The target is acyl-ACP--UDP-N-acetylglucosamine O-acyltransferase from Elusimicrobiota.

Target sequence: MTKIHPTAIIDPSAKIDPSTEVGPYTVIGADVQIGKNNKIGPFCVIENTTMGDNNHLIASSFIGVKPQDLSYRDEPTRVVMGNGNQIRECVTIHRSTFVDVPTTIGNNCLLMANSHIAHDCQLGNNIIIANSTGIAGHVIIEDRAVISGMVGVHQFSRIGTMAMISGGTMAPLDIPPYCIAQGGRAKLIGLNVVGLRRAGLARETIMAIRRAYKALFRTNKTLQEAIAELEATNPCAEVQHMIDFCKATKRGITAAKRKASETDDEE

Starting minibinder sequence: SEEELLSELGFENKDELIEFVRIRNLIDSDNRKEFLKFYYGDVGVPPEKVDRLVEYIDKNGISEEALERAKQ

The two are predicted to dock like this:
Amino acid sequence: MTKIHPTAIIDPSAKIDPSTEVGPYTVIGADVQIGKNNKIGPFCVIENTTMGDNNHLIASSFIGVKPQDLSYRDEPTRVVMGNGNQIRECVTIHRSTFVDVPTTIGNNCLLMANSHIAHDCQLGNNIIIANSTGIAGHVIIEDRAVISGMVGVHQFSRIGTMAMISGGTMAPLDIPPYCIAQGGRAKLIGLNVVGLRRAGLARETIMAIRRAYKALFRTNKTLQEAIAELEATNPCAEVQHMIDFCKATKRGITAAKRKASETDDEE
Amino acid sequence: SEEELLSELGFENKDELIEFVRIRNLIDSDNRKEFLKFYYGDVGVPPEKVDRLVEYIDKNGISEEALERAKQ
Repeated sequence: MTKIHPTAIIDPSAKIDPSTEVGPYTVIGADVQIGKNNKIGPFCVIENTTMGDNNHLIASSFIGVKPQDLSYRDEPTRVVMGNGNQIRECVTIHRSTFVDVPTTIGNNCLLMANSHIAHDCQLGNNIIIANSTGIAGHVIIEDRAVISGMVGVHQFSRIGTMAMISGGTMAPLDIPPYCIAQGGRAKLIGLNVVGLRRAGLARETIMAIRRAYKALFRTNKTLQEAIAELEATNPCAEVQHMIDFCKATKRGITAAKRKASETDDEE
Repeated sequence: SEEELLSELGFENKDELIEFVRIRNLIDSDNRKEFLKFYYGDVGVPPEKVDRLVEYIDKNGISEEALERAKQ
């Protein structure tokens, strides 16, 4: 028994490891490379893609198809996907608009049903994107970010490591590491403490992140002033990453939500 | 115990779990289980412990309380 269903249409130039399964009515285009032990379900379209090992595409996903960017002129751009990813039905991942830089998905990500990854996105590892979320073009998502359902992330934004974006959020600006963002015009509502504990961070590290959060985002000082003060303390690696993320912003950082009665009870 | 389960999964108390369910929009049970198994699988939590959390959510009014808070 072959692992490629007889109804699948496989371009002769595609390179598919013999251990990979390809389901009914799936179309695999030219110059596609697919590694070991993938399970590709029915009704998928895979174009212009290099895919690693142990990925599971449930059904009806469209990987590496043309970007929606109107300036795209059929350049031979690509998607590069790593290993161990789970791709639910009706997921779309568009190829990049630049030949030298593919749309990239790292390892061990979960893309839930009907989510969209636009052209030129760079996703790291262990990311969860829940149902019906749209990630616009040129978005960078760092490892272990969790993006809930029905979220919109605007183009050229960055989502920091272990950030959590709550359901129904519209995120027009960068979301810093370790933070929770919420709302139709997103605000930071606090730290993703549950995620930090899940990741095994020590209590003193979590407290250092909390102090940095307050210093950076709940202050009357400028972001630049707050960064300078924090760097002077020789912060731990996690706080230094928050600082570096903020320094690199091009769109700006999502503002913290202000409370009606501002207090220091952010415990 | 239920308190040990929550602590092991990174929750200080029931209230923090209610907020987690609300913020993550995990009120719908169909998507909750898959999300949580993947979420905790990342850090090596066995699927059966995640099943216990899902059962706790289902039996202790967590989704109902989360929904009530979401109406605010």

All structures here are predicted, and every verdict on binding comes from scoring their interfaces rather than from measurement.

Step 1. In the binder's second helix, I23 lies against target M164, S166 and I180, while Y40 in its third helix rests on target R198. What do I23L and Y40F do?

Result: The variant is superior by the score and becomes the incumbent. L23 reaches target I189 and forms a backbone hydrogen bond to S166, and F40 still meets R198. A better fit at position 23 may help, but neither substitution is tested alone.

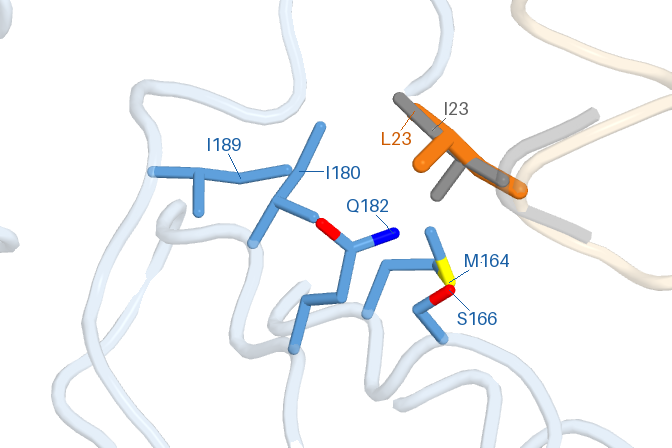
I23L beside target M164, S166, I180 and I189, with the old side chain gray, the new one orange and target residues blue. Dashes in these pictures mark polar contacts in a single prediction; some don't hold up in repeat predictions, and the text doesn't count them.

Step 2. Binder R22 grazes target Q182, binder R24 contacts M164 and N192, and binder Y39 lies on I128 and V146 while hydrogen-bonding to R198. How do R22N, R24W and Y39D fare?

Result: They are far inferior by the score, and the binder cannot be placed reliably. One plausible cost is putting a charge where a ring covered hydrophobic side chains.

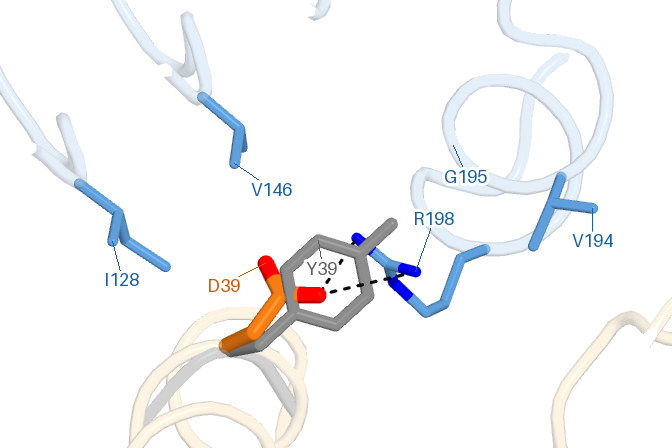
Y39D with target I128, V146 and R198.

Step 3. Binder D42 hydrogen-bonds to target N126 and pairs with R198, an arginine that binder Y39 also touches. What follows from Y39I and D42K?

Result: By the score this pair is far inferior, with no dependable pose. Lysine may be repelled by target R198, and isoleucine may fall short of it.

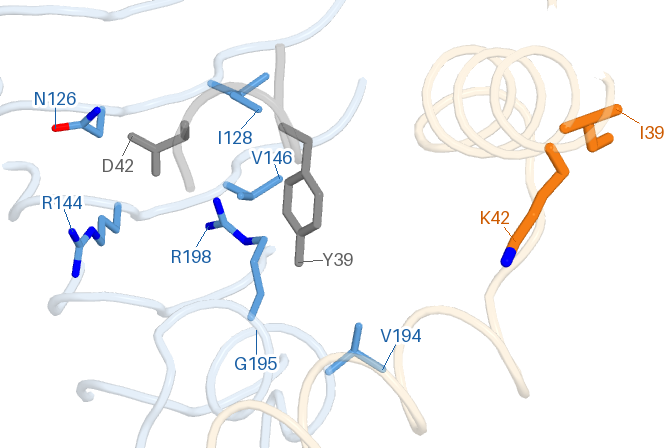
Y39I and D42K laid onto the earlier pose, near target N126, I128, R144 and R198.

Step 4. In the binder's third helix, N31 brushes target M112 and N131, and D42 holds its salt bridge to target R198. What if N31M and D42M put methionine at both sites?

Result: The design is far inferior by the score, and its placement is uncertain. Removing the acid with nothing to replace it could contribute, though the two effects cannot be separated.

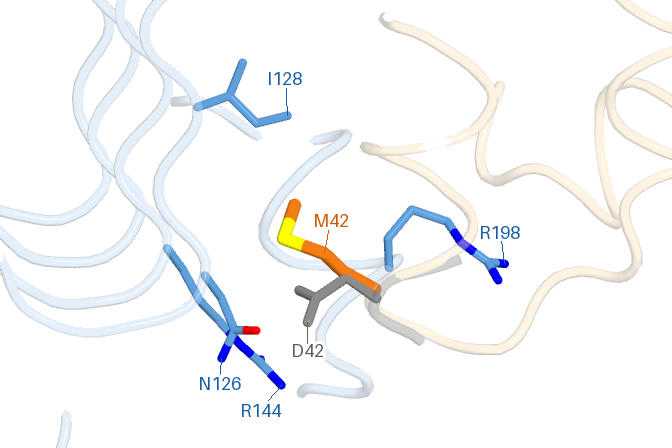
D42M with target N126, R144 and R198.

Step 5. On the same helix, binder F35 covers target I128 and V146, and binder F38 nestles among Q86, N108, C109, L110 and I128. How do F35A and F38L compare with the incumbent?

Result: They prove far inferior by the score and yield no trustworthy complex. The smaller side chains probably leave this largely hydrophobic patch poorly covered.

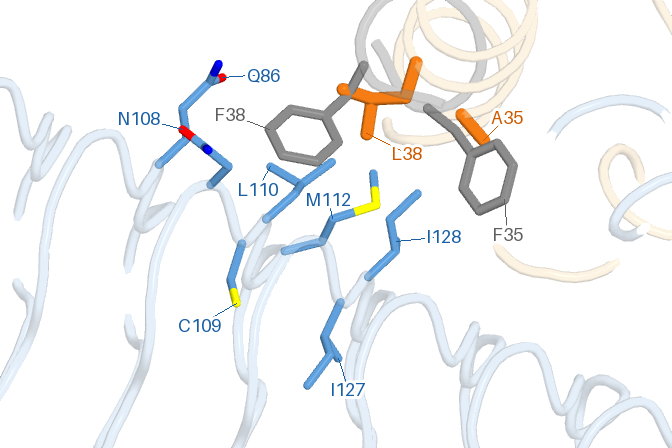
F35A and F38L laid onto the earlier pose, near target Q86, L110 and I128.

Step 6. Binder loop residue E12 forms a salt bridge with target R197, while binder F35 and F38 share target I128. What comes of E12K, F35H and F38M?

Result: The trio is far inferior by the score, leaving the binding mode unresolved. Charge reversal beside R197 and the loss of both phenyl rings are each possible causes.

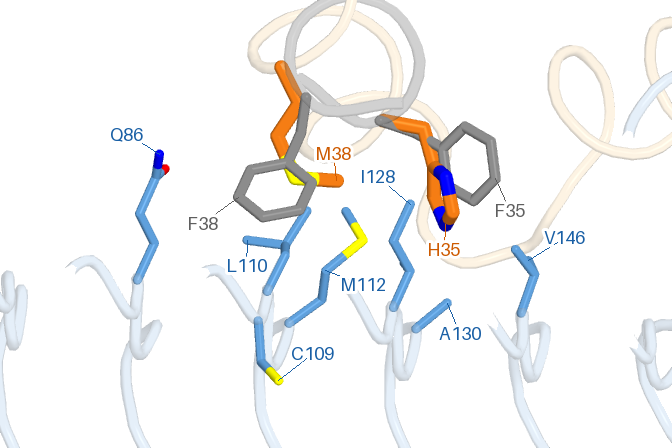
F35H and F38M laid onto the earlier pose, near target L110, I128 and V146.

Step 7. Binder E16 contacts target V194 and R197, binder L23 sits among M164, I180 and I189, and binder Y39 spans I128, V146 and R198. What is the effect of E16Q, L23Y and Y39W?

Result: This variant is far inferior by the score and has no reliable pose. The larger side chains may crowd their sites, and glutamine cannot keep the salt bridge to R197.

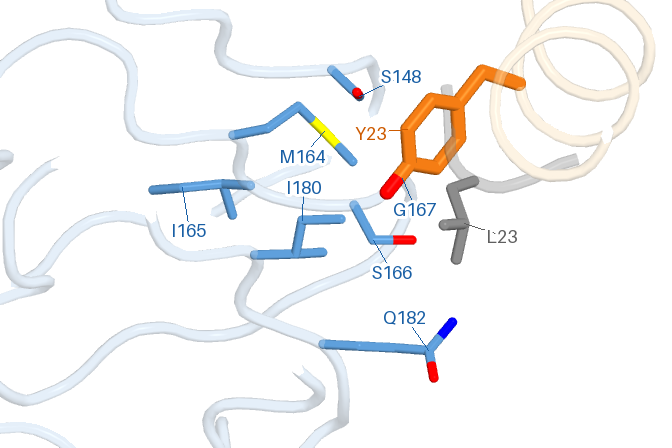
L23Y laid onto the earlier pose, near target M164, S166, G167 and I180.

Step 8. Binder N31 skims target M112 and N131, binder D42 engages N126 and R198, and its neighbor V43 leans on R198. How do N31Q, D42M and V43D perform?

Result: Superior by the score, all three enter the incumbent. Q31 remains a light contact, M42 rests on target N126, and D43 forms salt bridges with target R144 and R198. Binder Y39 loses its hydrogen bonds to R198, while binder E8 gains one involving the backbone. Moving the acid along the helix may explain why M42 is tolerated here, unlike in step 4.

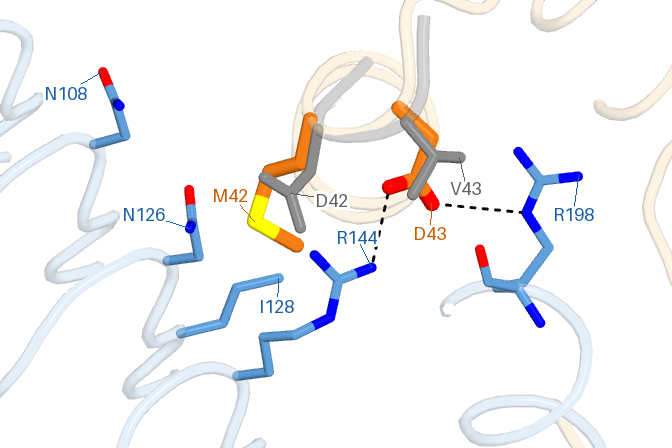
D42M and V43D with target N126, R144 and R198.

Step 9. Binder F40 lies against target R198, and binder D43 pairs with R144 and R198. What happens when F40Y and D43V restore the starting residues?

Result: The reversion is far inferior by the score, with no convincing placement. Neither position 42 nor 43 now offers the target's arginines an acid, which probably matters.

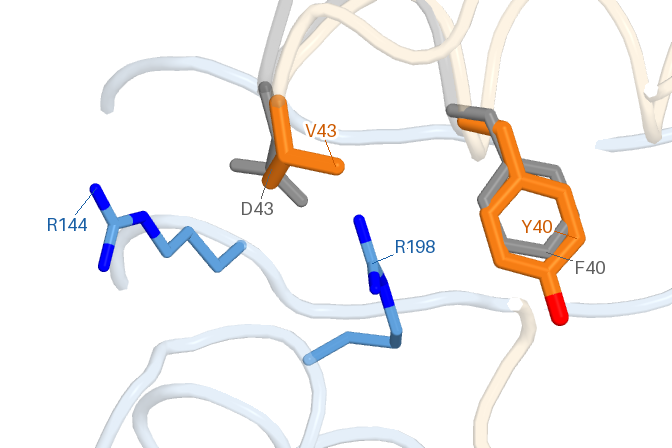
F40Y and D43V with target R144 and R198.

Step 10. L9 in the binder's first helix just reaches target R198, and binder F38 occupies the patch around target L110 and I128. Where do L9N and F38R leave the design?

Result: They leave it far inferior by the score, its pose in doubt. A charged arginine seems ill suited to the phenyl ring's site, though L9N may also contribute.

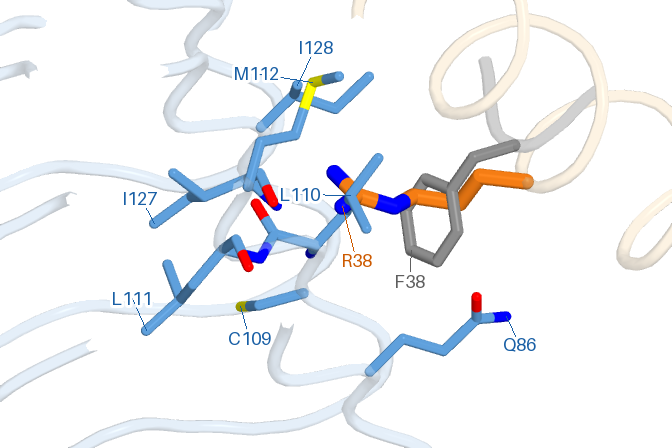
F38R laid onto the earlier pose, near target Q86, C109, L110 and I128.

Step 11. Binder L9 grazes target R198, binder R24 contacts M164 and N192, and binder D43 bridges R144 and R198. What about L9E, R24V and D43E?

Result: By the score, the combination is far inferior. No reliable contacts are available to explain why. Glutamate keeps the charge at position 43, so an acid there does not by itself secure the interface.

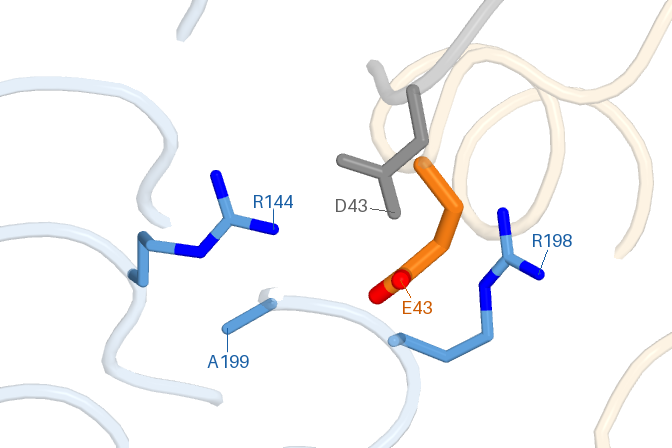
D43E laid onto the earlier pose, near target R144, R198 and A199.

Step 12. Binder F20 touches target V194, binder E34 pairs with R88, and binder D43 pairs with R144 and R198. How do F20W, E34Q and D43A turn out?

Result: They are far inferior by the score, and the complex is poorly defined. Neutralizing both acids removes partners for the target's arginines, a likely penalty, and tryptophan's bulk may add to it.

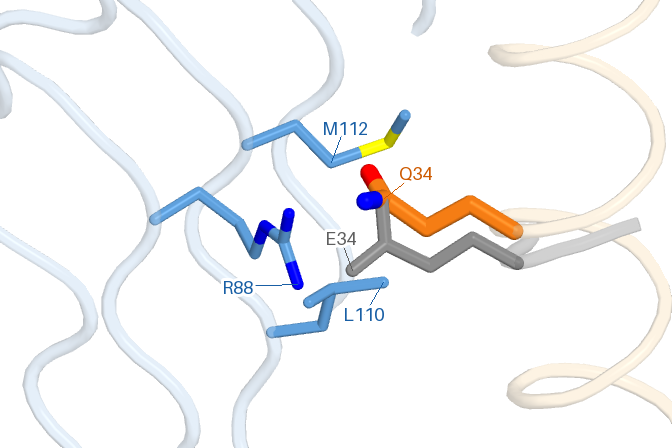
E34Q with target R88, L110 and M112.

Step 13. R24 in the binder's second helix rests on target M164 and hydrogen-bonds to N192, whereas binder loop residue D28 has no lasting target contact. What do R24I and D28A bring?

Result: The pair is superior by the score and is carried forward. I24 only brushes target S148 and M164, and A28 makes no steady contact. Elsewhere, binder F20 shifts from target V194 to M164, and binder R22 hydrogen-bonds to Q182. Binder L9 gains a backbone hydrogen bond to R198, while L23 loses its bond to S166. The benefit may therefore be indirect, arising from how the binder settles.

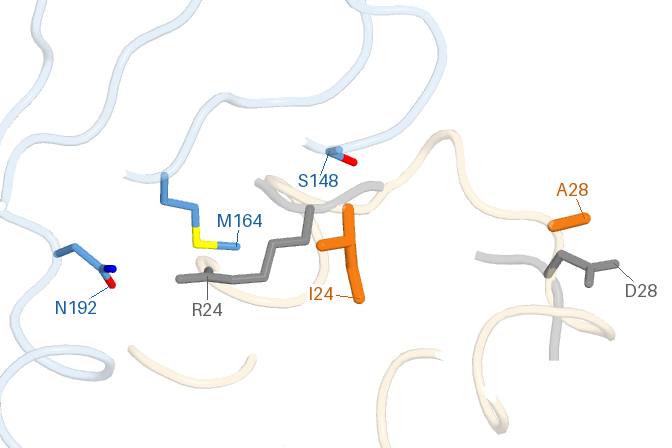
R24I and D28A with target S148, M164 and N192.

Step 14. Binder L9 and F40 both contact target R198, and binder M42 sits against target N126. How does the design respond to L9F, F40Y and M42D?

Result: It is far inferior by the score. Binder D42 hydrogen-bonds to N126, Y40 stays on R198, and Y39 regains its bonds to that arginine. However, F9 loses steady contact, binder L23 loses contacts with S148 and S166, and binder F35 leaves M112. These scattered losses may outweigh the added hydrogen bonds.

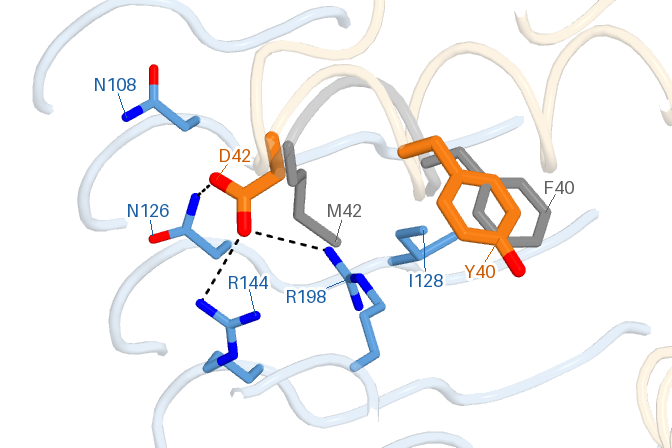
F40Y and M42D with target N126, R144 and R198.

Step 15. Binder Y39 lies across target I128, V146 and R198, and binder loop residue V45 lightly touches R198. What is the verdict on Y39I and V45A?

Result: The variant is far inferior by the score. I39 keeps I128 and V146, but neither new residue holds R198. Binder L9 also loses that arginine, and F38 loses target Q86, despite some gains elsewhere. Tyrosine's reach toward R198 appears to matter.

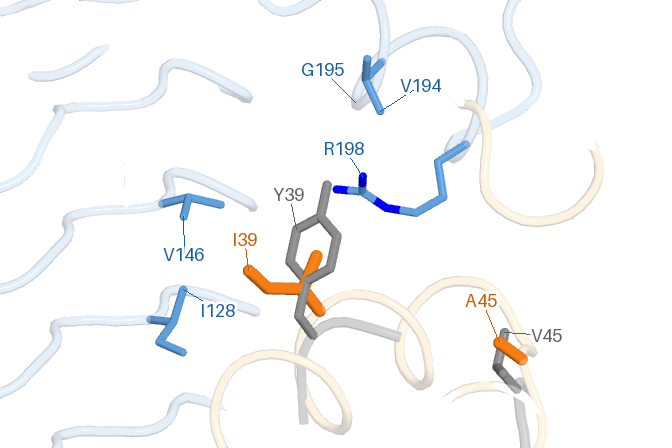
Y39I and V45A with target I128, V146 and R198.

Step 16. Binder R22 hydrogen-bonds to target Q182, and binder loop residue I27 presses on target A130. What do R22Y and I27V change?

Result: By the score they are inferior to the incumbent. Y22 keeps the bond and adds packing against Q182, but V27 only skims A130 and nearby target residues. The shorter side chain may underfill that site.

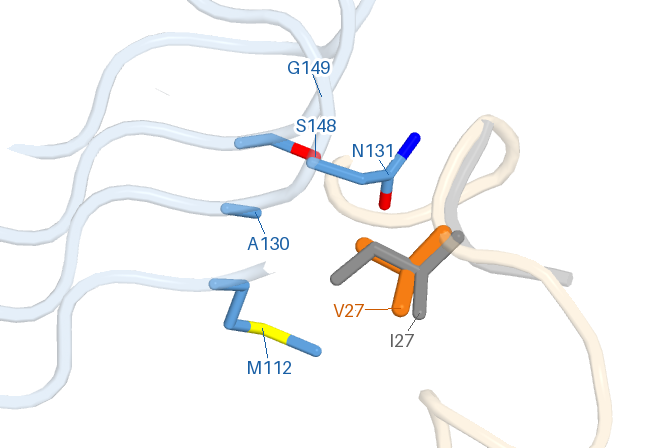
I27V with target M112, A130, N131, S148 and G149.

Step 17. Binder L23 lies on target M164, S166 and I180, with backbone bonds to S148 and G167. Binder Q31 grazes M112 and N131, and binder M42 touches N126. How do L23I, Q31S and M42D compare?

Result: This set is inferior by the score. I23 packs much as leucine does, and S31 and D42 hydrogen-bond to target N131 and N126, respectively. Other bonds appear too, but binder L9, E16 and L26 lose contacts with target R198, V194 and M150, respectively. The added polar contacts apparently do not compensate.

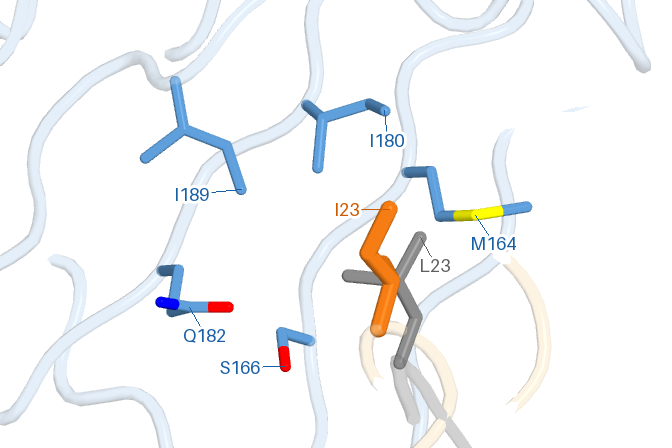
L23I with target M164, S166 and I180.

The best design is the incumbent from step 13, far superior to the start by the score and with a confidently predicted interface. It carries I23L, R24I, D28A, N31Q, Y40F, D42M and V43D.

Final sequence: SEEELLSELGFENKDELIEFVRLINLIASDQRKEFLKFYFGMDGVPPEKVDRLVEYIDKNGISEEALERAKQ

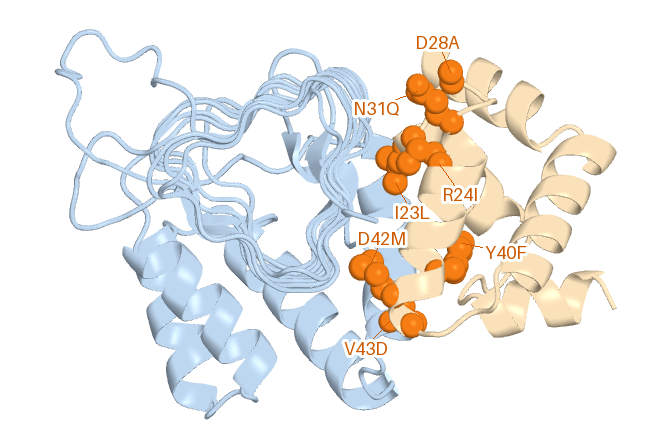
The whole final complex, with the target pale blue, the binder pale orange and side chains that differ from the start as orange spheres.

The predictions favor a binder with aromatic F35, F38 and Y39 covering the target's L110, I128 and V146 patch, and with F20 and L23 against target M164. Binder L23 also bonds to the backbone of target G167, while nonpolar L26 and I27 cover target M150 and A130. Around this core, the favored design matches acids to target arginines: E12 and E16 to R197, E34 to R88, and D43 to R144 and R198. Nonpolar I24, F40 and M42 accompany the gains, although substitutions always come in groups, so individual credit is an inference.

The predictions disfavor variants that shrink or charge the aromatic residues, enlarge position 23, or strip away the acids facing the target's arginines. They also give no reason to trade established contacts for extra hydrogen bonds.